# Mutations in a nanobody directed at a DUF4265 domain

The target, from an Actinomycetes DUF4265 domain-containing protein: MGLTKIRFHLEVDEDGWPPAESEGLWAEPLGDGRFRVDNTPWFVRGISAEDTVKAAPGADGVLWFMETLERSGHQTIRVIPRTDGPLNGDQQLVLDAFAPLGVAGEGFSQALRIVALDIDRDADLAAVKKLCIDGEADGRWHYEEGSVTSEWLAI

The starting binder, a 121-residue nanobody: EVQLVESGGGVVQPGGSLRLSCAASGFSISDYVMYWYRQAAGIERELIASILDDEYIYYVDSVKGRFTISRDNSENTMYLQMNSLRAEDTGLYYCAAGLLKNLGRLEIDYWGQGTLVTVSS

The predicted pose of the binder on its target:
Amino acid sequence: MGLTKIRFHLEVDEDGWPPAESEGLWAEPLGDGRFRVDNTPWFVRGISAEDTVKAAPGADGVLWFMETLERSGHQTIRVIPRTDGPLNGDQQLVLDAFAPLGVAGEGFSQALRIVALDIDRDADLAAVKKLCIDGEADGRWHYEEGSVTSEWLAI
Amino acid sequence: EVQLVESGGGVVQPGGSLRLSCAASGFSISDYVMYWYRQAAGIERELIASILDDEYIYYVDSVKGRFTISRDNSENTMYLQMNSLRAEDTGLYYCAAGLLKNLGRLEIDYWGQGTLVTVSS
């Protein structure tokens, strides 16, 4: 069985962020309304790659997220290179900075310049978090914790 | 010189339709999130719809199902199709272009001058 798309509702604030009502994530069907998330969210909070979620078709026939059944232990970190900093908004330079730590990611939209990082359970979390913090402190980027474990938070 | 120019406003009866256009010059809309705002008399400008691309679109509840935002990057133009218009839709309609800035927040870089939509008998 191939991948299918699960949609997640987004809460858009007064300033129009995020600029979408929902986000679609690819997932592998596991049976009985269960799915394993196959990619890393741009906007959704509390979801990481490889999480097991429950989803069901709504009245429109679209699969909608219902709840997380099992967390994978992956962190979801989003990094936005600053246009007024040393990276000049360049998403590839973010990817290049994290690649030596074994962290994979993908750049989204030049307008939004988001880089979504998937940090698996085997990663050196202290090293990854230090890089995030150092880059924010020296003006390379802003970062946000889209979905993180208590181990990450304790660092 | 950067410009956003709205057109297509006018007077229409309740239940009618209008199509607004927003033509951009001096920059490519493909690099931006594009927005429609509206301003009724005595109120601050309010966001009504946004579009990054065909997958990432937002509407406020009051227009959802009646309005359709779209963009044509090859024509550097954004559109708003407004159906089933109501008296409460009366106002000045602005297009806007925003880009993610520092601190992970969208900021509107460019505003149009607005086009007036009047819905009345």
């Amino acid at each position: 069985m191939g991948l299918t798309k699960i949609r997640f509702h987004l809460e858009v604030d007064e300033d129009g962020w995020p600029p979408a009502e929902s986000e679609g994530l690819w997932a592998e069907p596991l049976g009985d309304g269960r799915f394993r998330v196959d990619n890393t969210p741009w906007f959704v909070r509390g979801i990481s790659a490889e999480d097991t979620v429950k989803a069901a078709p709504g009245a429109d026939g679209v699969l909608w997220f219902m709840e997380t059944l099992e967390r994978s232990g992956h962190q979801t970190i989003r990094v936005i290179p600053r246009t007024d900093g040393p990276l000049n908004g360049d998403q590839q330079l973010v990817l290049d900075a994290f690649a030596p730590l074994g962290v994979a990611g993908e750049g989204f939209s030049q307008a939004l310049r988001i880089v979504a990082l998937d940090i698996d359970r085997d990663a050196d979390l202290a090293a990854v978090k230090k890089l995030c913090i150092d880059g924010e402190a020296d003006g390379r980027w802003h970062y946000e914790e889209g979905s993180v474990t208590s181990e990450w938070l304790a660092i | 010189e950067v410009q956003l120019v709205e057109s297509g406003g006018g007077v229409v009866q309740p239940g009618g339709s209008l199509r607004l256009s927003c033509a951009a010059s001096g920059f490519s809309i493909s690099d931006y999130v594009m927005y429609w705002y509206r301003q009724a008399a005595g109120i601050e400008r309010e966001l009504i719809a946004s579009i990054l691309d065909d997958e990432y679109i937002y509407y406020v509840d009051s227009v959802k199902g009646r309005f359709t935002i779209s963009r044509d990057n090859s024509e550097n133009t954004m559109y708003l199709q407004m159906n089933s218009l109501r008296a409460e839709d009366t106002g000045l309609y602005y297009c806007a272009a925003g880009l993610l800035k520092n601190l992970g927040r969208l900021e509107i870089d460019y505003w149009g001058q607005g086009t007036l939509v009047t819905v009345s008998s």

Residues are numbered sequentially along each chain, not by an antibody scheme. All structures and binding outcomes here were computed, and none was measured.

The modelled site mixed strands and loops of the target. In the binder's CDR2, Leu52 lay against target Phe108, Tyr56 against target Ala20, Phe43 and Phe108, and Tyr58 against target Val12, Ala20 and Glu21. Binder Glu55 formed a salt bridge with target Lys5, while target Glu21 hydrogen-bonded to the backbones of binder Ile57 and Tyr59 and paired with framework Lys64.

In CDR3, Leu99 touched target Ala111, and Leu100 sat among target Trp17, Ile80 and Leu112, with a backbone hydrogen bond to Ala111. Binder Leu103 met target His142, and binder Leu106 met target Trp17 and Pro19. From CDR1, Val33 reached target Leu112.

Variant 1. For Leu52Asn, the computed call was that binding went sharply down from the starting design, the first running best. The CDR2 leucine had rested on target Phe108, whereas the variant could not be placed reliably on the target. Asparagine is close to leucine in size but polar, and its amide probably made a poor partner for an aromatic face.

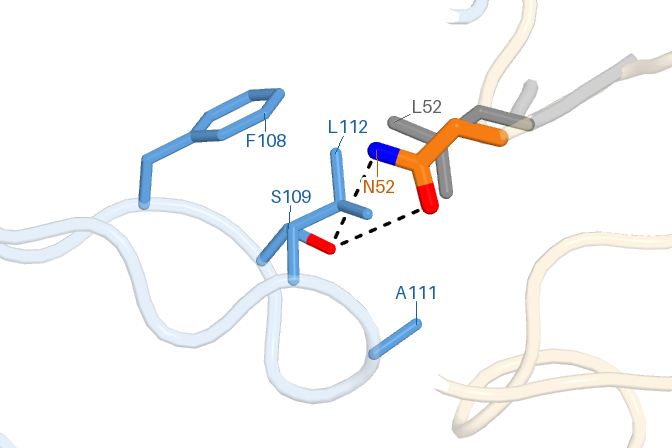
Binder Leu52Asn, with the old side chain in gray, the new one in orange, and target Phe108, Ser109, Ala111 and Leu112 in blue. Here and below, any dashes link polar atoms that lie close in one sampled model; the discussion ignores those that don't recur across predictions.

Variant 2. Incorporating Val33Met/Leu106Tyr was predicted to reduce affinity relative to the running best. Binder Val33 had touched target Leu112, and binder Leu106 target Trp17 and Pro19. Both replacements were larger, so crowding was possible, but no dependable complex emerged, and this variant alone could not assign the loss to either.

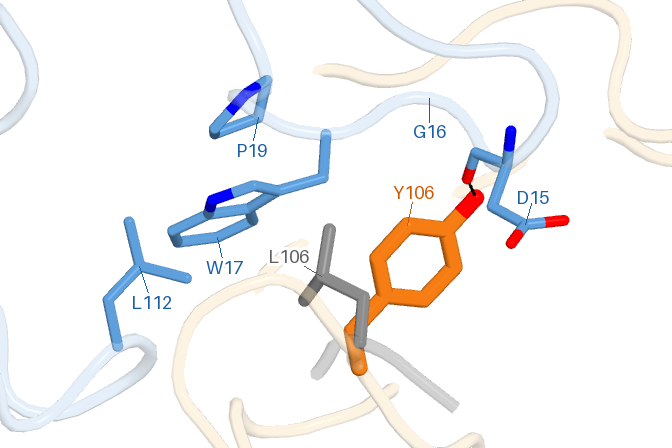
The binder's Leu106Tyr mutation near target Gly16, Trp17, Pro19 and Leu112.

Variant 3. On this prediction, Tyr56Val/Tyr58Lys would make binding far weaker than that of the running best. These CDR2 rings had covered a largely nonpolar stretch that included target Val12, Ala20, Phe43 and Phe108. With a short valine and a charged lysine, the binding arrangement became uncertain. Lost coverage was a plausible cause, though the two mutations could not be separated.

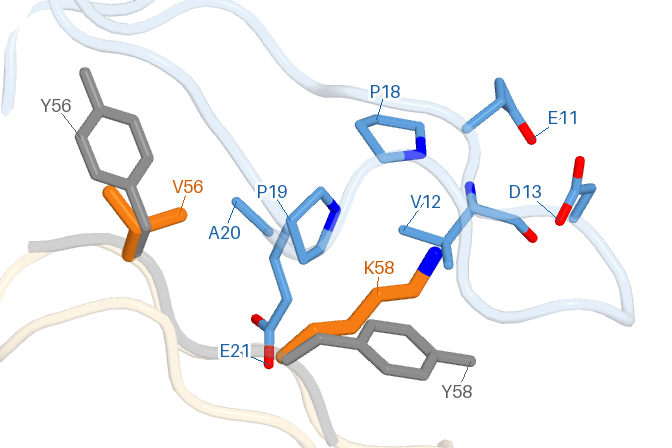
Binder Tyr56Val/Tyr58Lys laid onto the earlier design's pose, near target Val12, Pro19, Ala20 and Glu21.

Variant 4. With Ser50Trp, the binder was expected to bind less tightly than the running best. The small CDR2 serine had only grazed target Pro19, and the variant had no trustworthy placement. A light contact need not mean spare room, and the bulky indole may not have fitted.

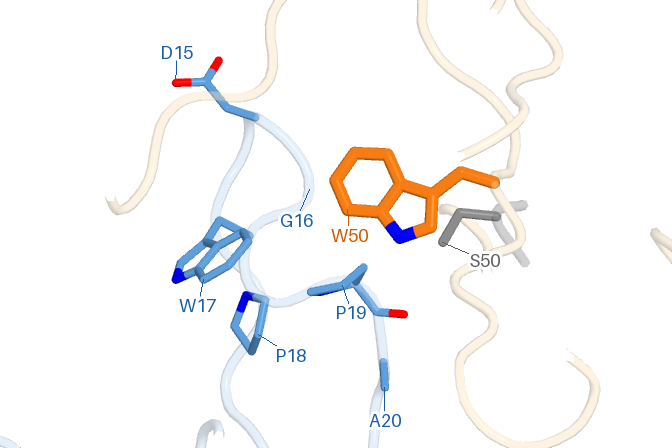
Binder Ser50Trp beside the target loop from Asp15 to Ala20.

Variant 5. With Leu106Tyr installed alone, the nanobody was predicted to be about equivalent to the running best, which remained the starting design. The CDR3 tyrosine kept the contact with target Trp17 and exchanged target Pro19 for Gly16, apparently an even trade. This suggested that the loss in variant 2 came from Val33Met, alone or in combination with the tyrosine.

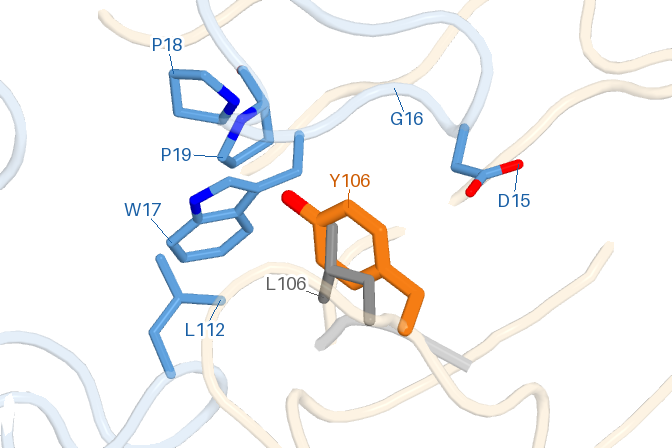
Binder Leu106Tyr with target Gly16, Trp17, Pro18 and Pro19.

Variant 6. The computed call for Asn102Arg was that binding went up, and this became the running best. The CDR3 asparagine had only skimmed target Arg82, Thr83, Asp84 and His142. Arginine lay against His142 and hydrogen-bonded to it, as its long stem and polar tip allow. Neighbouring binder Leu103 also gained contacts with target Arg78, Ile80 and Ile114, so some of the benefit may have come from a better-seated loop.

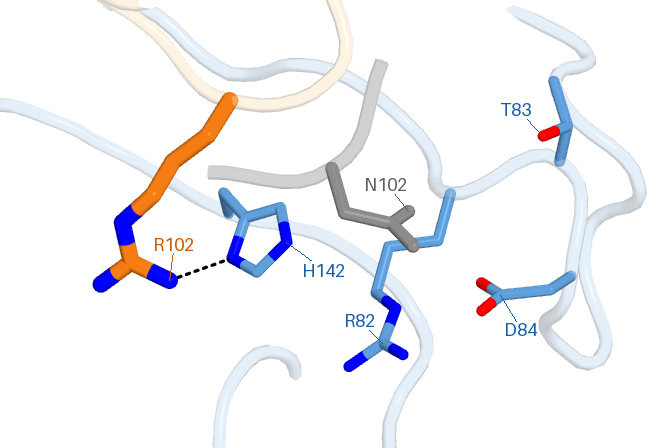
Binder Asn102Arg with target Arg82, Thr83, Asp84 and His142.

Variant 7. As modelled, adding Leu103Phe made binding far stronger, and it joined Arg102 in the running best. Both the old and new CDR3 side chains touched target Arg78, Val79, Ile80, Ile114, Tyr143 and Glu144, so new partners did not explain the gain. The larger, flat ring probably filled this partly hydrophobic patch on the target's strands more completely.

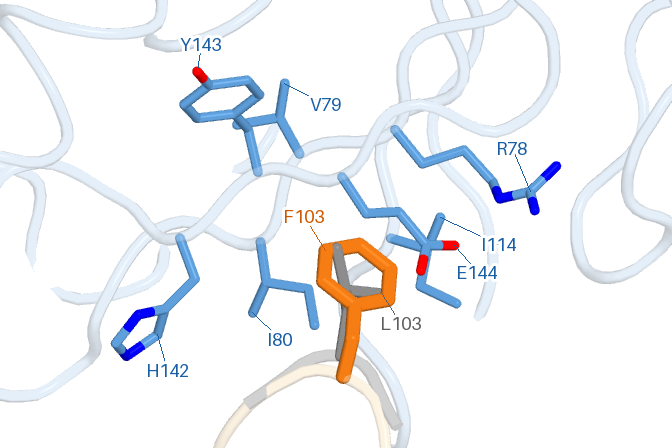
Binder Leu103Phe among target Arg78, Val79, Ile80, Ile114 and Tyr143.

Variant 8. With Leu99Lys/Leu106Ile, the binder was expected to bind more tightly, and both CDR3 mutations were carried into the running best. Where binder Leu99 had rested on target Ala111, lysine only brushed target Gln110 and Ala111. Binder Leu106 had by now touched only target Trp17, and isoleucine reached Pro19 as well. Binder Phe103 gained target His142, while binder Asp31 lost target Gln110. Isoleucine may have fitted better, or lysine may have suited a solvent-facing position, but neither was tested alone.

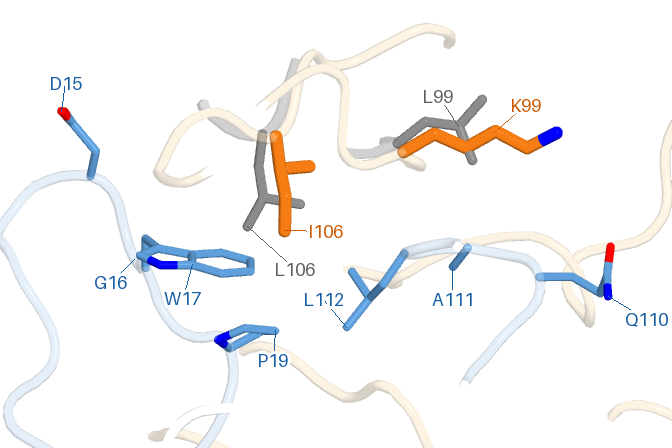
Binder Leu99Lys/Leu106Ile with target Trp17, Pro19, Gln110 and Ala111.

Variant 9. With Ile57Gln installed, predicted binding roughly matched the running best, and the mutation was not kept. Either residue at this CDR2 position made a backbone-to-backbone hydrogen bond with target Glu21. Such a bond needs no particular side chain, which probably explained the tolerance. Elsewhere, binder Asp31 gained a hydrogen bond to target Gln110, and binder Phe103 lost target His142.

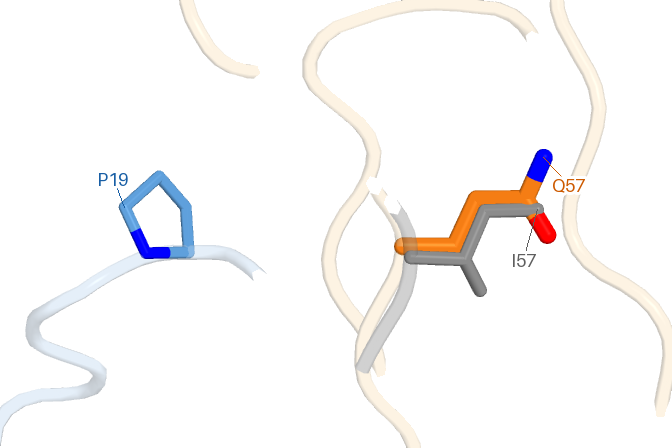
Binder Ile57Gln near target Pro19.

Variant 10. For Arg102Val/Ile106Tyr, the computed call was that binding stayed about flat, so the running best stood. Valine touched target His142, as arginine had. Tyrosine kept target Trp17 and traded Pro19 for Gly16, hydrogen-bonding to its backbone. The backbone bond from binder Ile57 moved from target Glu21 to Pro19, binder Tyr59 lost its bond to Glu21, and binder Phe103 lost target Ile114. Binder Leu47 and Tyr56 gained target Asp15 and Pro19, respectively. Gains and losses appeared to cancel.

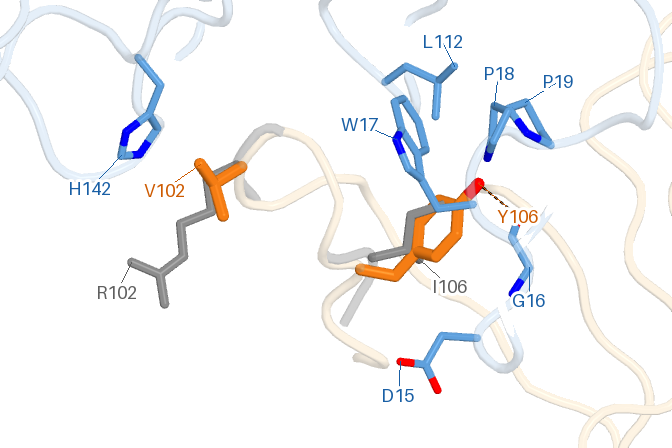
Binder Arg102Val/Ile106Tyr with target Gly16, Trp17, Pro19 and His142.

Variant 11. Incorporating Leu52Val/Tyr56Ser was predicted to leave affinity about the same, and the running best was retained. Valine preserved the leucine's contacts with target Phe108 and Leu112 and added Pro19. Serine made only faint contacts where tyrosine had covered target Ala20, Glu23, Phe43 and Phe108. Binder Val33 gained target Leu112, but binder Glu55 lost a salt bridge to target Arg7, and binder Leu100 its backbone bond to target Ala111. The contacts did not readily explain the even result. Unless valine compensated, the Tyr56 ring was dispensable, which cast some suspicion on Tyr58Lys in variant 3.

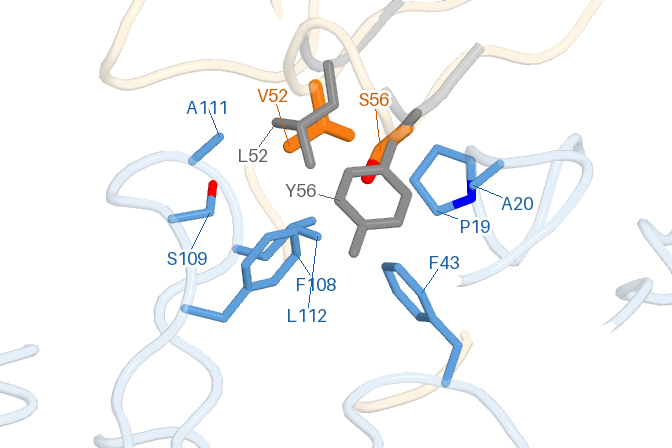
Binder Leu52Val/Tyr56Ser with target Pro19, Ala20, Phe43, Phe108 and Leu112.

Variant 12. On this prediction, Lys99Arg would make binding little different, and the running best kept its lysine. Lysine had lightly touched target Gln110 and Ala111, and arginine was just as marginal against target Ala111 and Arg113. Exchanging one long, positive side chain for another probably mattered little at so loosely engaged a CDR3 position.

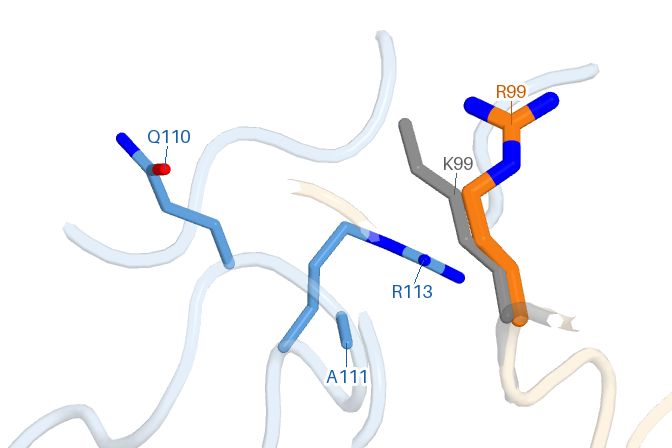
Binder Lys99Arg with target Gln110, Ala111 and Arg113.

Variant 13. With Tyr59Val/Leu100Tyr, the binder was expected to bind far less tightly than the running best. Valine kept the backbone bond to target Glu21. Tyrosine kept the leucine's contacts with target Trp17, Ile80, Leu112 and Ile114, and its backbone bonds to target Ala111 and Arg113. Binder Phe103 lost target Ile114, and binder Lys99 approached the like-charged target Arg113, but these shifts hardly explained so large a drop. A bigger, hydroxyl-bearing ring may have strained the hydrophobic pocket, although Tyr59Val could not be cleared.

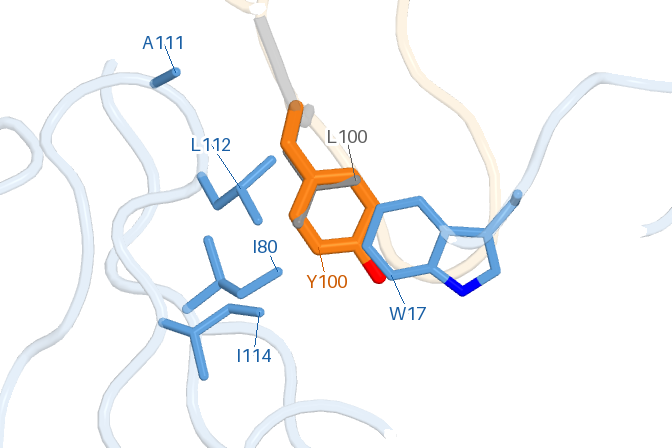
The binder's Leu100Tyr mutation among target Trp17, Ile80, Ala111, Leu112 and Ile114.

Variant 14. With Phe103Leu installed, the nanobody was predicted to be an inferior binder to the running best. Leucine retained target Ile80, His142, Tyr143 and Glu144 but no longer reached Arg78, Val79 or Ile114. Binder Leu100 also lost its backbone bond to target Ala111, though binder Asp31 gained a hydrogen bond to target Gln110. This reversal of variant 7 supported the idea that the ring filled the patch better.

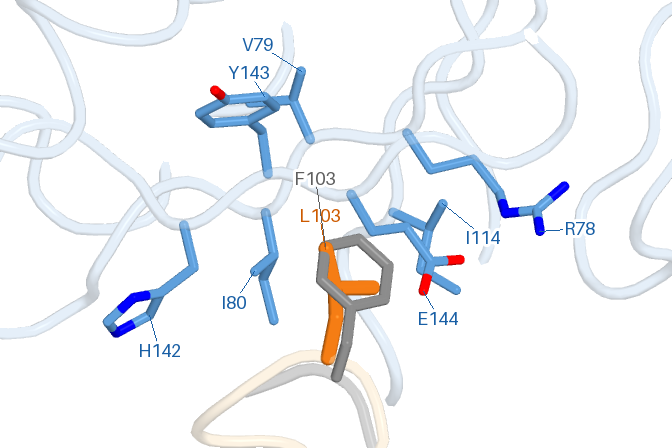
Binder Phe103Leu among target Arg78, Val79, Ile80, Ile114 and His142.

Variant 15. The computed call for Leu52Trp was that binding fell far below the running best. Tryptophan still touched target Phe108 but exchanged Leu112 for Ser109 and Ala111. Binder Val33 picked up target Leu112, while binder Leu100 lost its backbone bond to target Arg113 and binder Lys99 drew near that positive residue. The same charges had approached each other in variant 11 without an overall penalty, so excess bulk against the target loop seemed the likelier cause.

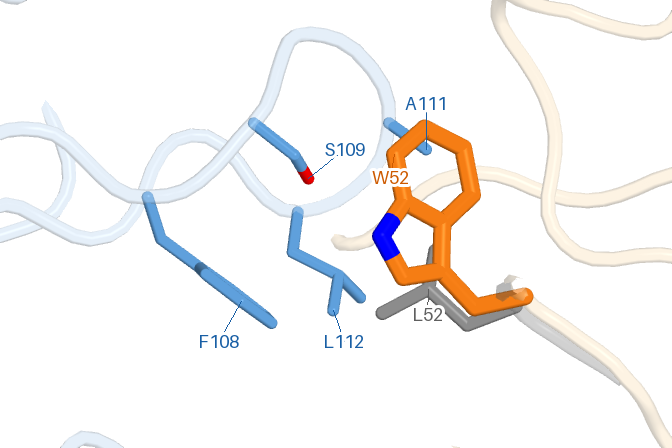
Binder Leu52Trp with target Phe108, Ser109, Ala111 and Leu112.

The overall best was variant 8, carrying Leu99Lys/Asn102Arg/Leu103Phe/Leu106Ile. It was predicted to bind far better than the start, and its interface was modelled with confidence.

Its sequence: EVQLVESGGGVVQPGGSLRLSCAASGFSISDYVMYWYRQAAGIERELIASILDDEYIYYVDSVKGRFTISRDNSENTMYLQMNSLRAEDTGLYYCAAGKLKRFGRIEIDYWGQGTLVTVSS

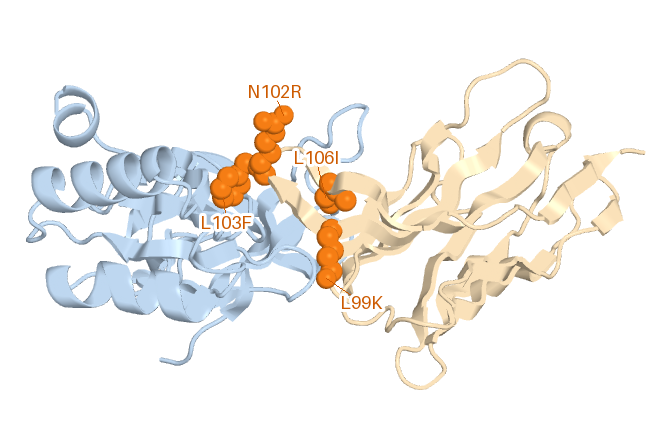
The whole final complex, with the target in pale blue, the binder in pale orange and the side chains that differ from the start as orange spheres.

Against this target, the predictions favored a hydrophobic core in CDR3. The clearest preference was for phenylalanine over leucine at binder position 103, against the target strands around Ile80, Ile114 and Tyr143. Beside it, binder Leu100 combined nonpolar contacts with backbone bonds to target Ala111 and Arg113. Arginine was favored over asparagine at binder position 102, facing target His142, though valine was tolerated in a paired change. Binder position 106 accepted leucine, isoleucine or tyrosine against target Trp17.

In CDR2, the predictions favored a modest aliphatic residue at position 52, facing target Phe108, and the best design retained binder Tyr58, the backbone bonds to target Glu21, and salt bridges from binder Glu55 to target Lys5 and Arg7. Binder positions 57 and 99, and possibly 56, were more forgiving. The changes to avoid in the binder, on these predictions, were polar asparagine or bulky tryptophan at 52, tryptophan at 50, probably methionine at 33, and the pairs Tyr56Val/Tyr58Lys and Tyr59Val/Leu100Tyr.